A nanobody against an auxin-induced SAUR protein

The binder covers a largely helical surface on an auxin-induced SAUR protein from flowering plants, where hydrophobic side chains lie beside a run of glutamates and a loop bearing a phenylalanine. All structures and binding effects described here come from computation, and none has been measured.

Target sequence: MAILGMIKKSSTTKDVPKGHFVVYVGETQKKRFVVPISFLNEPLFQHLLSQVEEEFGFNHPMGGVTIPCSEDFFIDLTSRLRK

Starting nanobody: QVQLQESGGGLVAAGGSLRLSCAASGNIDDISATGWYRQAPGKERELVASITREGKTNYADSVKGRFTISRDNAKNTVYLAMASLKPEDTAVYYCAAKLSLRRLILGGLGSDENYWGQGTQVTVSS

This is the structural model for those sequences.
């Protein structure tokens, strides 16, 4: 299932550079971030995704990767992964 | 690729018990959670119980207190112990495995999110 109505369809896959994917970050309002695939090899990011998997189980929101952390935490974590 | 094999279904009198098994094989490290769905005739498939990699469980309200999900890591097998069975529990029960977010991202999120077993029939007679 590529696109769901619960998440804005035009923002899910639009304008995503090759080698990147979209995540939605926030505890209440979700902000869209486009991140490089290389993050999937980073231990800090792997741990974050594992926590998301435990939090949601089978109830993960449709239409993209949702990360229920603060924007500030996410920005700080990803800034450490920059090359 | 993950394969799931269910067993343990059958016919049981109301008030009785059954234990379903779901054995996983293949790329089992790709599994983030395993669960049981059921589908009664003419109804939509519904999630009954699930267990995550770290052991967090969830149950549908209709089975809470009667069903217990558990896992044996040595056998890569998830169990659904069903007690105090009622005729409305009659359904085909399907084991499902949810992929890790890493695998879903790498494989394109538009593909099937779950691996499914072929199902096992549970019939509860009144």
């Amino acid at each position: 299932m590529a696109i769901l109505g619960m998440i804005k369809k035009s923002s899910t896959t639009k304008d995503v550079p090759k080698g990147h994917f979209v995540v939605y970050v926030g505890e209440t309002q979700k902000k869209r971030f486009v991140v490089p695939i290389s993050f999937l090899n980073e231990p800090l990011f792997q741990h974050l995704l594992s926590q998301v998997e435990e939090e949601f189980g089978f109830n993960h929101p449709m239409g993209g990767v949702t990360i229920p952390c603060s924007e500030d935490f996410f920005i700080d974590l990803t800034s450490r992964l920059r090359k | 690729q993950v394969q799931l094999q269910e067993s343990g279904g059958g016919l049981v009198a109301a008030g009785g018990s059954l234990r379903l098994s779901c054995a996983a094989s293949g790329n089992i490290d790709d599994i983030s959670a395993t669960g049981w769905y059921r589908q009664a005739p003419g109804k939509e498939r519904e999630l009954v119980a699930s267990i995550t990699r770290e052991g967090k469980t969830n149950y549908a309200d209709s089975v809470k207190g009667r069903f217990t999900i558990s896992r044996d890591n040595a056998k890569n097998t998830v169990y659904l112990a069903m007690a105090s069975l009622k005729p409305e529990d009659t359904a085909v029960y399907y084991c499902a495995a949810k992929l890790s977010l890493r695998r879903l991202i790498l494989g394109g999120l538009g593909s099937d999110e779950n691996y499914w077993g072929q199902g096992t029939q549970v019939t509860v007679s009144s």

Numbering runs sequentially along each chain, without an antibody scheme. Mutations are always in the binder, and each variant is built on and compared with the current lead, initially the starting nanobody.

What does G110D do at a CDR3 glycine with no steady target contact?

Prediction: The mutation is harmless but brings no gain, so the lead stays. The aspartate only grazes target K9, probably too lightly to matter, and binder L47 loses touch with target F58.

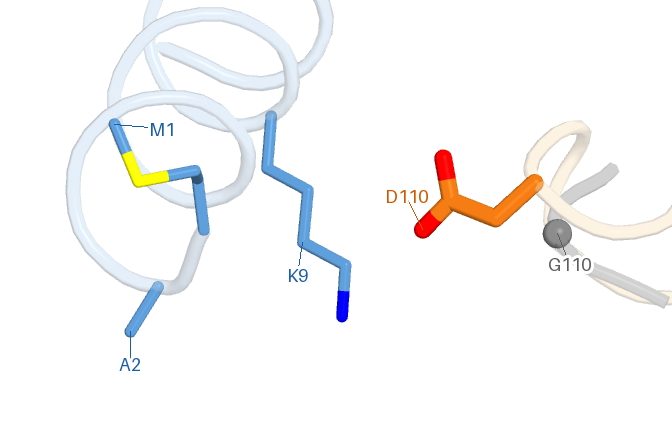
G110D near target M1, A2 and K9, with the old side chain gray, the new one orange and target residues blue. Dashes in these pictures mark polar contacts in a single prediction; some don't hold up in repeat predictions, and the text doesn't count them.

How does A96S+S111G+N114D fare in CDR3, where A96 rests against target F58, N114 brushes it and S111 has no lasting contact?

Prediction: This variant is harmful. S96 still meets target F58, while G111 and D114 make no steady contact. Added polarity near the aromatic ring or a floppier loop could be responsible.

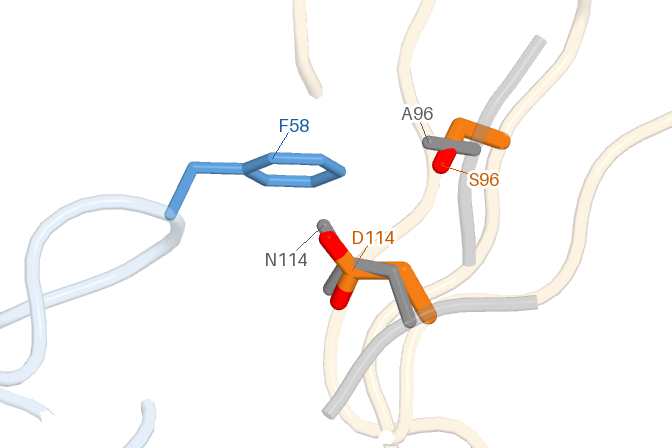
A96S and N114D with target F58.

What about G55Y+S100M+E113R? G55 in CDR2 grazes target E54; in CDR3, S100 grazes target E53 and E113 has no regular partner.

Prediction: The set is very harmful, and the complex cannot be modelled reliably. Bulky replacements for small residues may crowd the acidic edge, but no single mutation can be blamed.

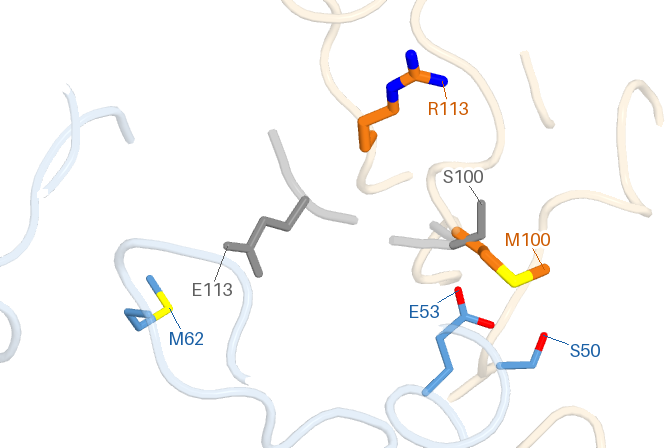
S100M and E113R laid onto the earlier pose, with target S50, E53 and M62.

What follows from A33M+E54L+G55D? A33 in CDR1 contacts target F58. In CDR2, binder E54 makes a backbone hydrogen bond to target E54 despite their like charges, and G55 brushes that residue.

Prediction: Together they are harmful. M33 reaches target G57 as well as F58, L54 only leans on target E54, and D55 finds no partner. Binder N114 gains contact with target F58, but the backbone hydrogen bonds from binder positions 53, 54 and 56 vanish, which plausibly outweighs the added packing.

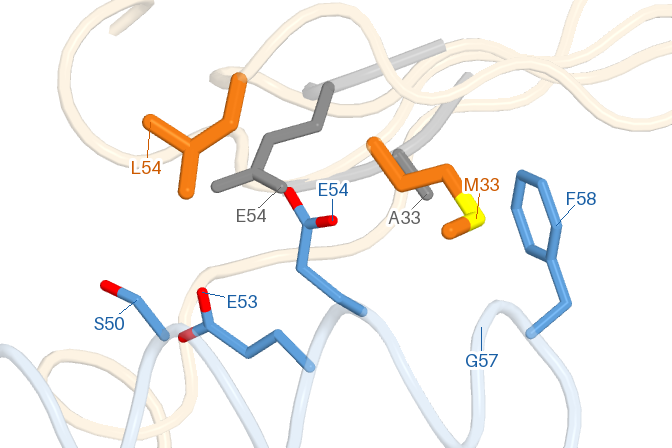
A33M and E54L among target S50, E53, E54, G57 and F58.

And L101R+L109I+N114L in CDR3? L101 nestles among target L49, V52, E53 and H60, with a backbone hydrogen bond to E53; L109 meets target G64, and N114 skims target F58.

Prediction: The variant is severely harmful, leaving no trustworthy pose. Putting a charge into the largely hydrophobic seat of L101 is a likely cause, though it is not tested alone.

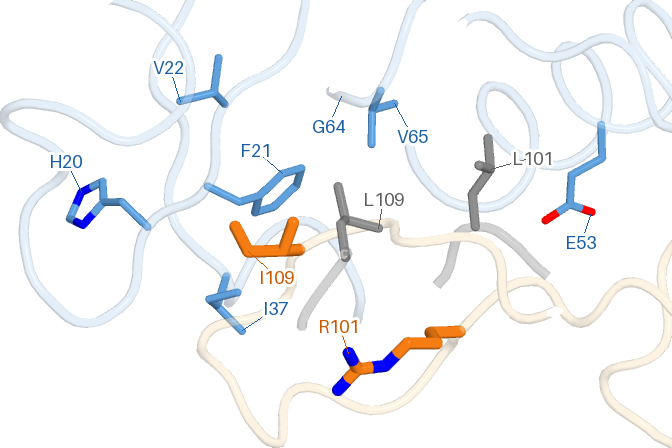
L101R and L109I laid onto the earlier pose, with target H20, F21, V22, I37, E53, G64 and V65.

What happens with S111P, at a CDR3 serine that has no steady hold on the target?

Prediction: Proline is helpful, and this variant becomes the current lead. P111 lies against target H60 and G64. Its ring supplies nonpolar surface and may also stiffen the loop in a suitable shape.

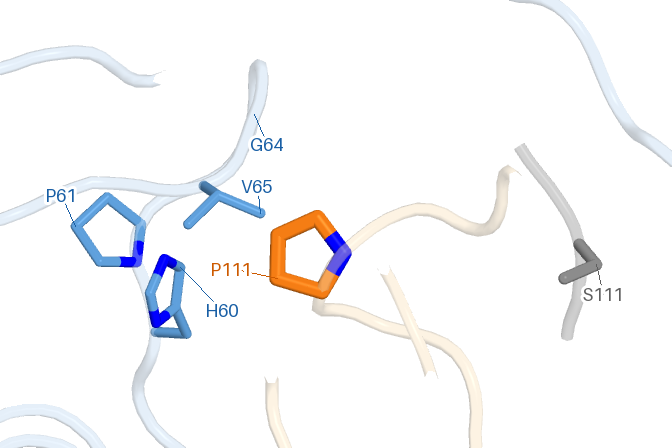
S111P, with the old binder laid onto the new pose, beside target H60, P61, G64 and V65.

Does E54T matter, given that this CDR2 glutamate touches and hydrogen-bonds to the like-charged target E54?

Prediction: The swap is harmless, no better than the lead, and is not kept. Threonine retains the backbone bond and adds another hydrogen bond to target E54. Since removing the like charge gains nothing, the repulsion probably costs little.

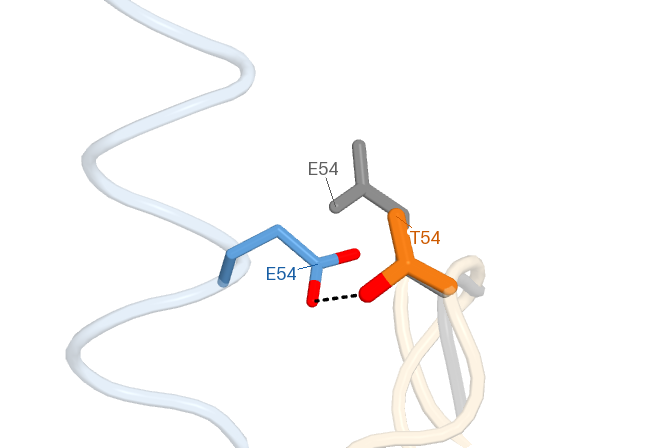
E54T beside target E54.

What is the effect of G35N, at a CDR1 glycine just within reach of target F58?

Prediction: This mutation alone is very harmful, and no dependable pose emerges. Glycine probably leaves room for the target's ring, room that asparagine would fill with a polar group.

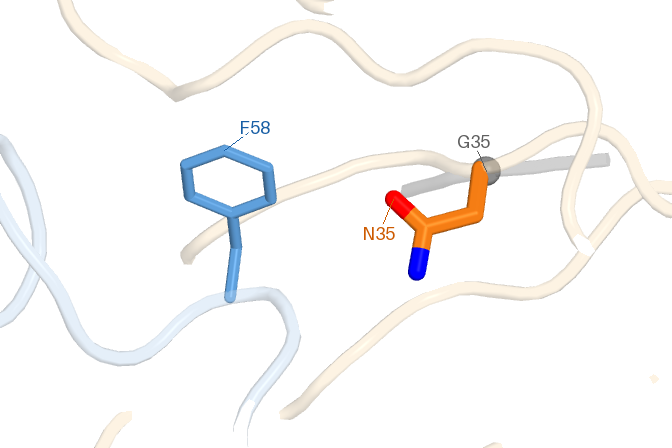
G35N next to target F58.

How does S32K+E54S+L101I compare? S32 in CDR1 touches target E53, binder E54 bonds to target E54, and L101 contacts target L49, V52, E53, H60 and V65.

Prediction: The combination is strongly harmful. K32 still touches target E53 and S54 hydrogen-bonds to target E54, but I101 misses target H60. Binder R102 gains hydrogen bonds to target L40 and N41, while binder R53 loses its salt bridge to target E53 and backbone bond to target E54. The long lysine may displace R53.

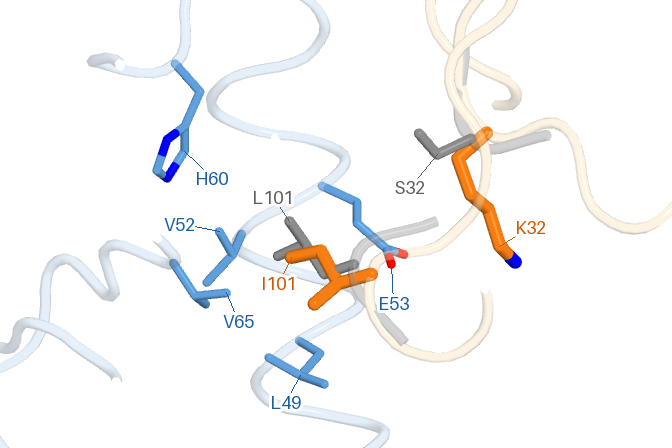
L101I and S32K with target L49, V52, E53, H60 and V65.

What comes of A33M+L101F+R102Y, where A33 meets target F58, L101 sits by target L49 and V52, and R102 in CDR3 lies against target L40?

Prediction: These mutations are very harmful as a group and yield no credible pose. Their combined bulk may be more than the interface can hold.

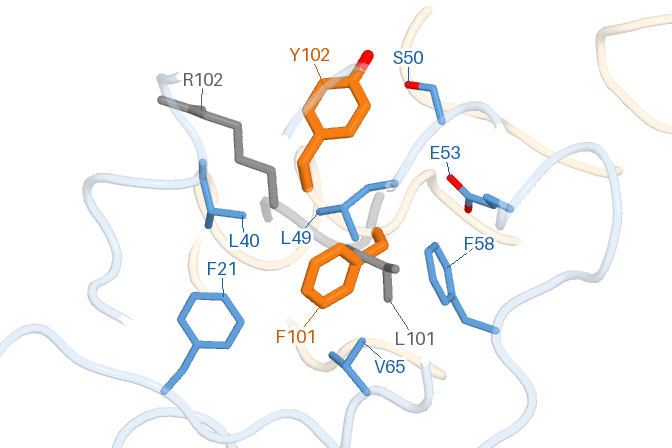
L101F and R102Y with target F21, L40, L49, S50, E53, F58 and V65.

What does G108A do to a CDR3 glycine that brushes target I7?

Prediction: Even this added methyl group is very harmful. A108 has no stable contact, and although binder A33 picks up target G57, P111 comes away from target H60 and G64. The loop may need a backbone turn that glycine adopts most easily.

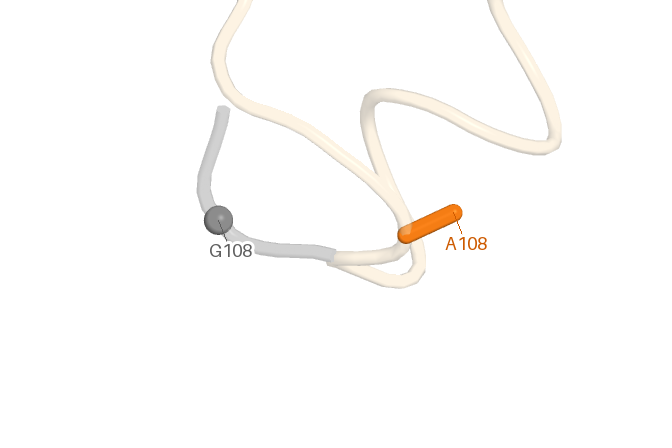
G108A, with the old binder laid onto the new pose and no target residue close enough to draw.

What about T52S+L99Q+R102T? T52 in CDR2 both touches and hydrogen-bonds to target E54, L99 in CDR3 has no steady partner, and R102 rests on target L40.

Prediction: The result is harmful. S52 keeps only the hydrogen bond, Q99 remains unengaged, and T102 merely skims target L40, L49 and E53. Binder L47 and P111 also lose their contacts, suggesting a looser fit overall.

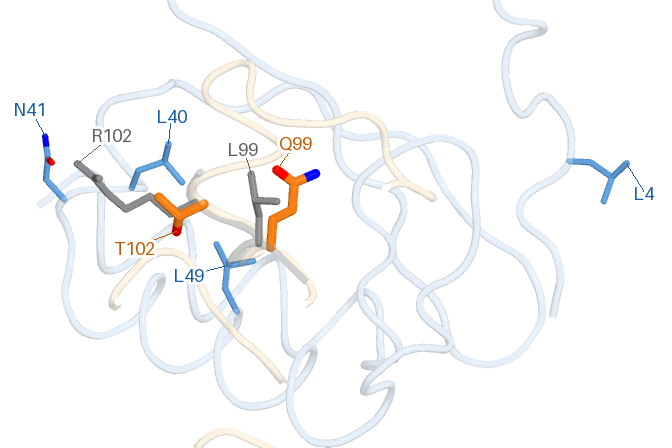
R102T and L99Q with target L4, L40, N41 and L49.

How does K56R+G107Q+P111Q perform? K56 in CDR2 hydrogen-bonds to the backbone of target E55, G107 in CDR3 has no lasting contact, and P111 lies on target H60 and G64.

Prediction: It is harmful. R56 only brushes target E54, and neither glutamine engages. Binder L109 meets target G64, apparently too little to replace the hydrogen bond and the proline's packing.

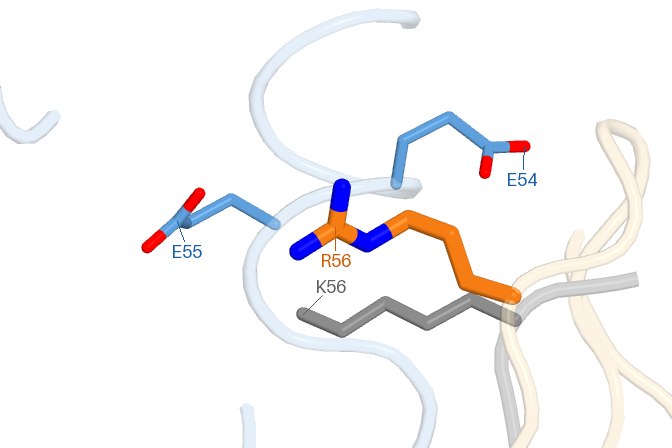
K56R near target E54 and E55.

What does S32R do on its own, where serine touches the acidic target E53?

Prediction: Arginine is highly harmful despite its complementary charge. It still touches target E53, and P111 gains target V65, but binder R53 loses both its salt bridge and its backbone bond. Lysine here accompanied the same losses, suggesting that a long cation at position 32 competes with R53.

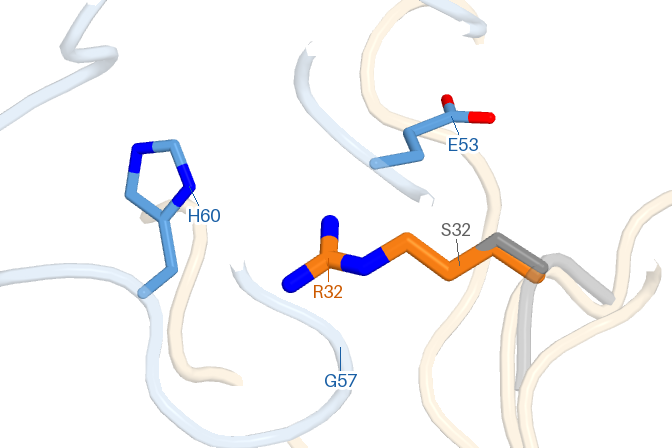
S32R with target E53, G57 and H60.

What follows from K98G, at a CDR3 lysine lying against target F58?

Prediction: The mutation is severely harmful, with no reliable pose. The lysine's hydrocarbon stem probably forms a wall around the ring, and may support CDR3 too.

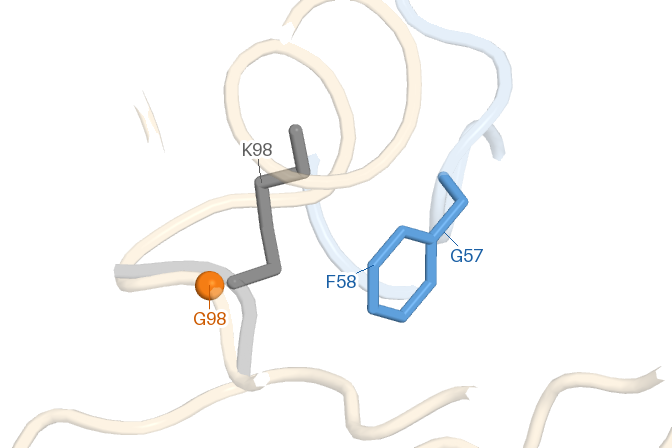
K98G laid onto the earlier pose, with target G57 and F58.

How does R102W fare, replacing the arginine that rests on target L40?

Prediction: Tryptophan proves very harmful. It only grazes target L40, L49 and E53, although binder K98 gains target G57. A rigid ring seems unable to settle where the flexible arginine does.

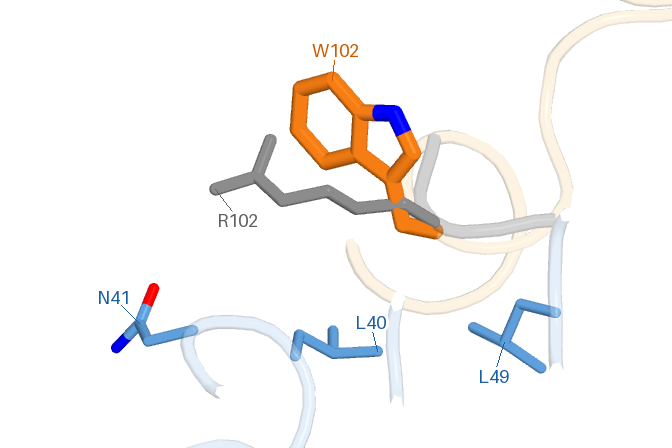
R102W with target L40, N41 and L49.

What does A33V+N58R+S100T do? A33 contacts target F58, N58 in CDR2 has no steady partner, and S100 brushes target E53.

Prediction: The set is helpful and becomes the current lead. V33 covers target G57 and F58, R58 hydrogen-bonds to the backbone of target E55 and F56, and T100 settles against target E53. Binder R102 gains hydrogen bonds to target N41 and the L40 backbone, while binder R53 gives up its salt bridge but keeps its backbone bond. Snugger packing and new hydrogen bonds probably contribute, though no mutation can be credited separately.

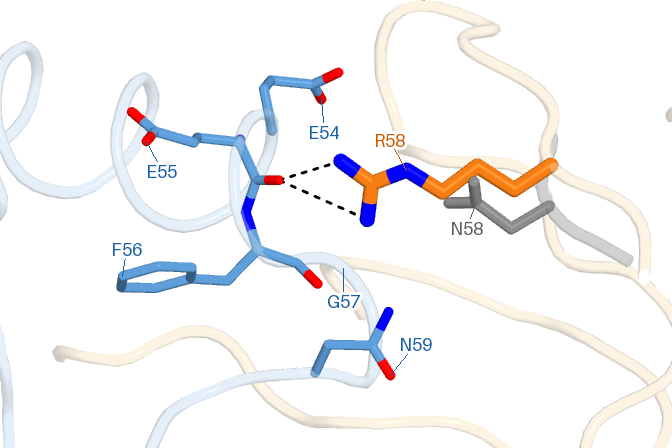
N58R with target E54, E55, F56, G57 and N59.

The best design overall carries A33V+N58R+S100T+S111P and is predicted to bind far better than the start, with a confidently modelled interface.

Final nanobody: QVQLQESGGGLVAAGGSLRLSCAASGNIDDISVTGWYRQAPGKERELVASITREGKTRYADSVKGRFTISRDNAKNTVYLAMASLKPEDTAVYYCAAKLTLRRLILGGLGPDENYWGQGTQVTVSS

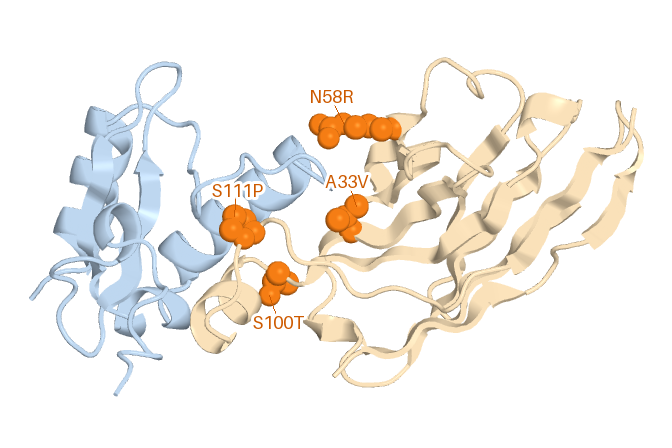
The whole final complex, target pale blue and binder pale orange, with side chains that differ from the start as orange spheres.

What does this target want from a binder? The predictions favor enclosing target F58 with binder V33, Y37, L47, S50, A96 and the long K98, with glycine at 35 leaving space. They favor aliphatic L101, I105 and L106 on the hydrophobic patch of target F21, L40, L49, V52 and V65, flexible R102 by target L40 and N41, and P111 against target H60 and G64, with G108 preserved.

Along target E53 to F56, they favor hydrogen bonds from binder T52, R53 and R58, with small S32 and T100 alongside; binder position 54 accepts glutamate or threonine. Backbone bonds appear to matter more here than simple charge matching. They disfavor long cations at 32, tryptophan at 102, removing the side chain at 98 and replacing the glycines at 35 and 108. Every variant altering L101 also fares badly, though always alongside other mutations.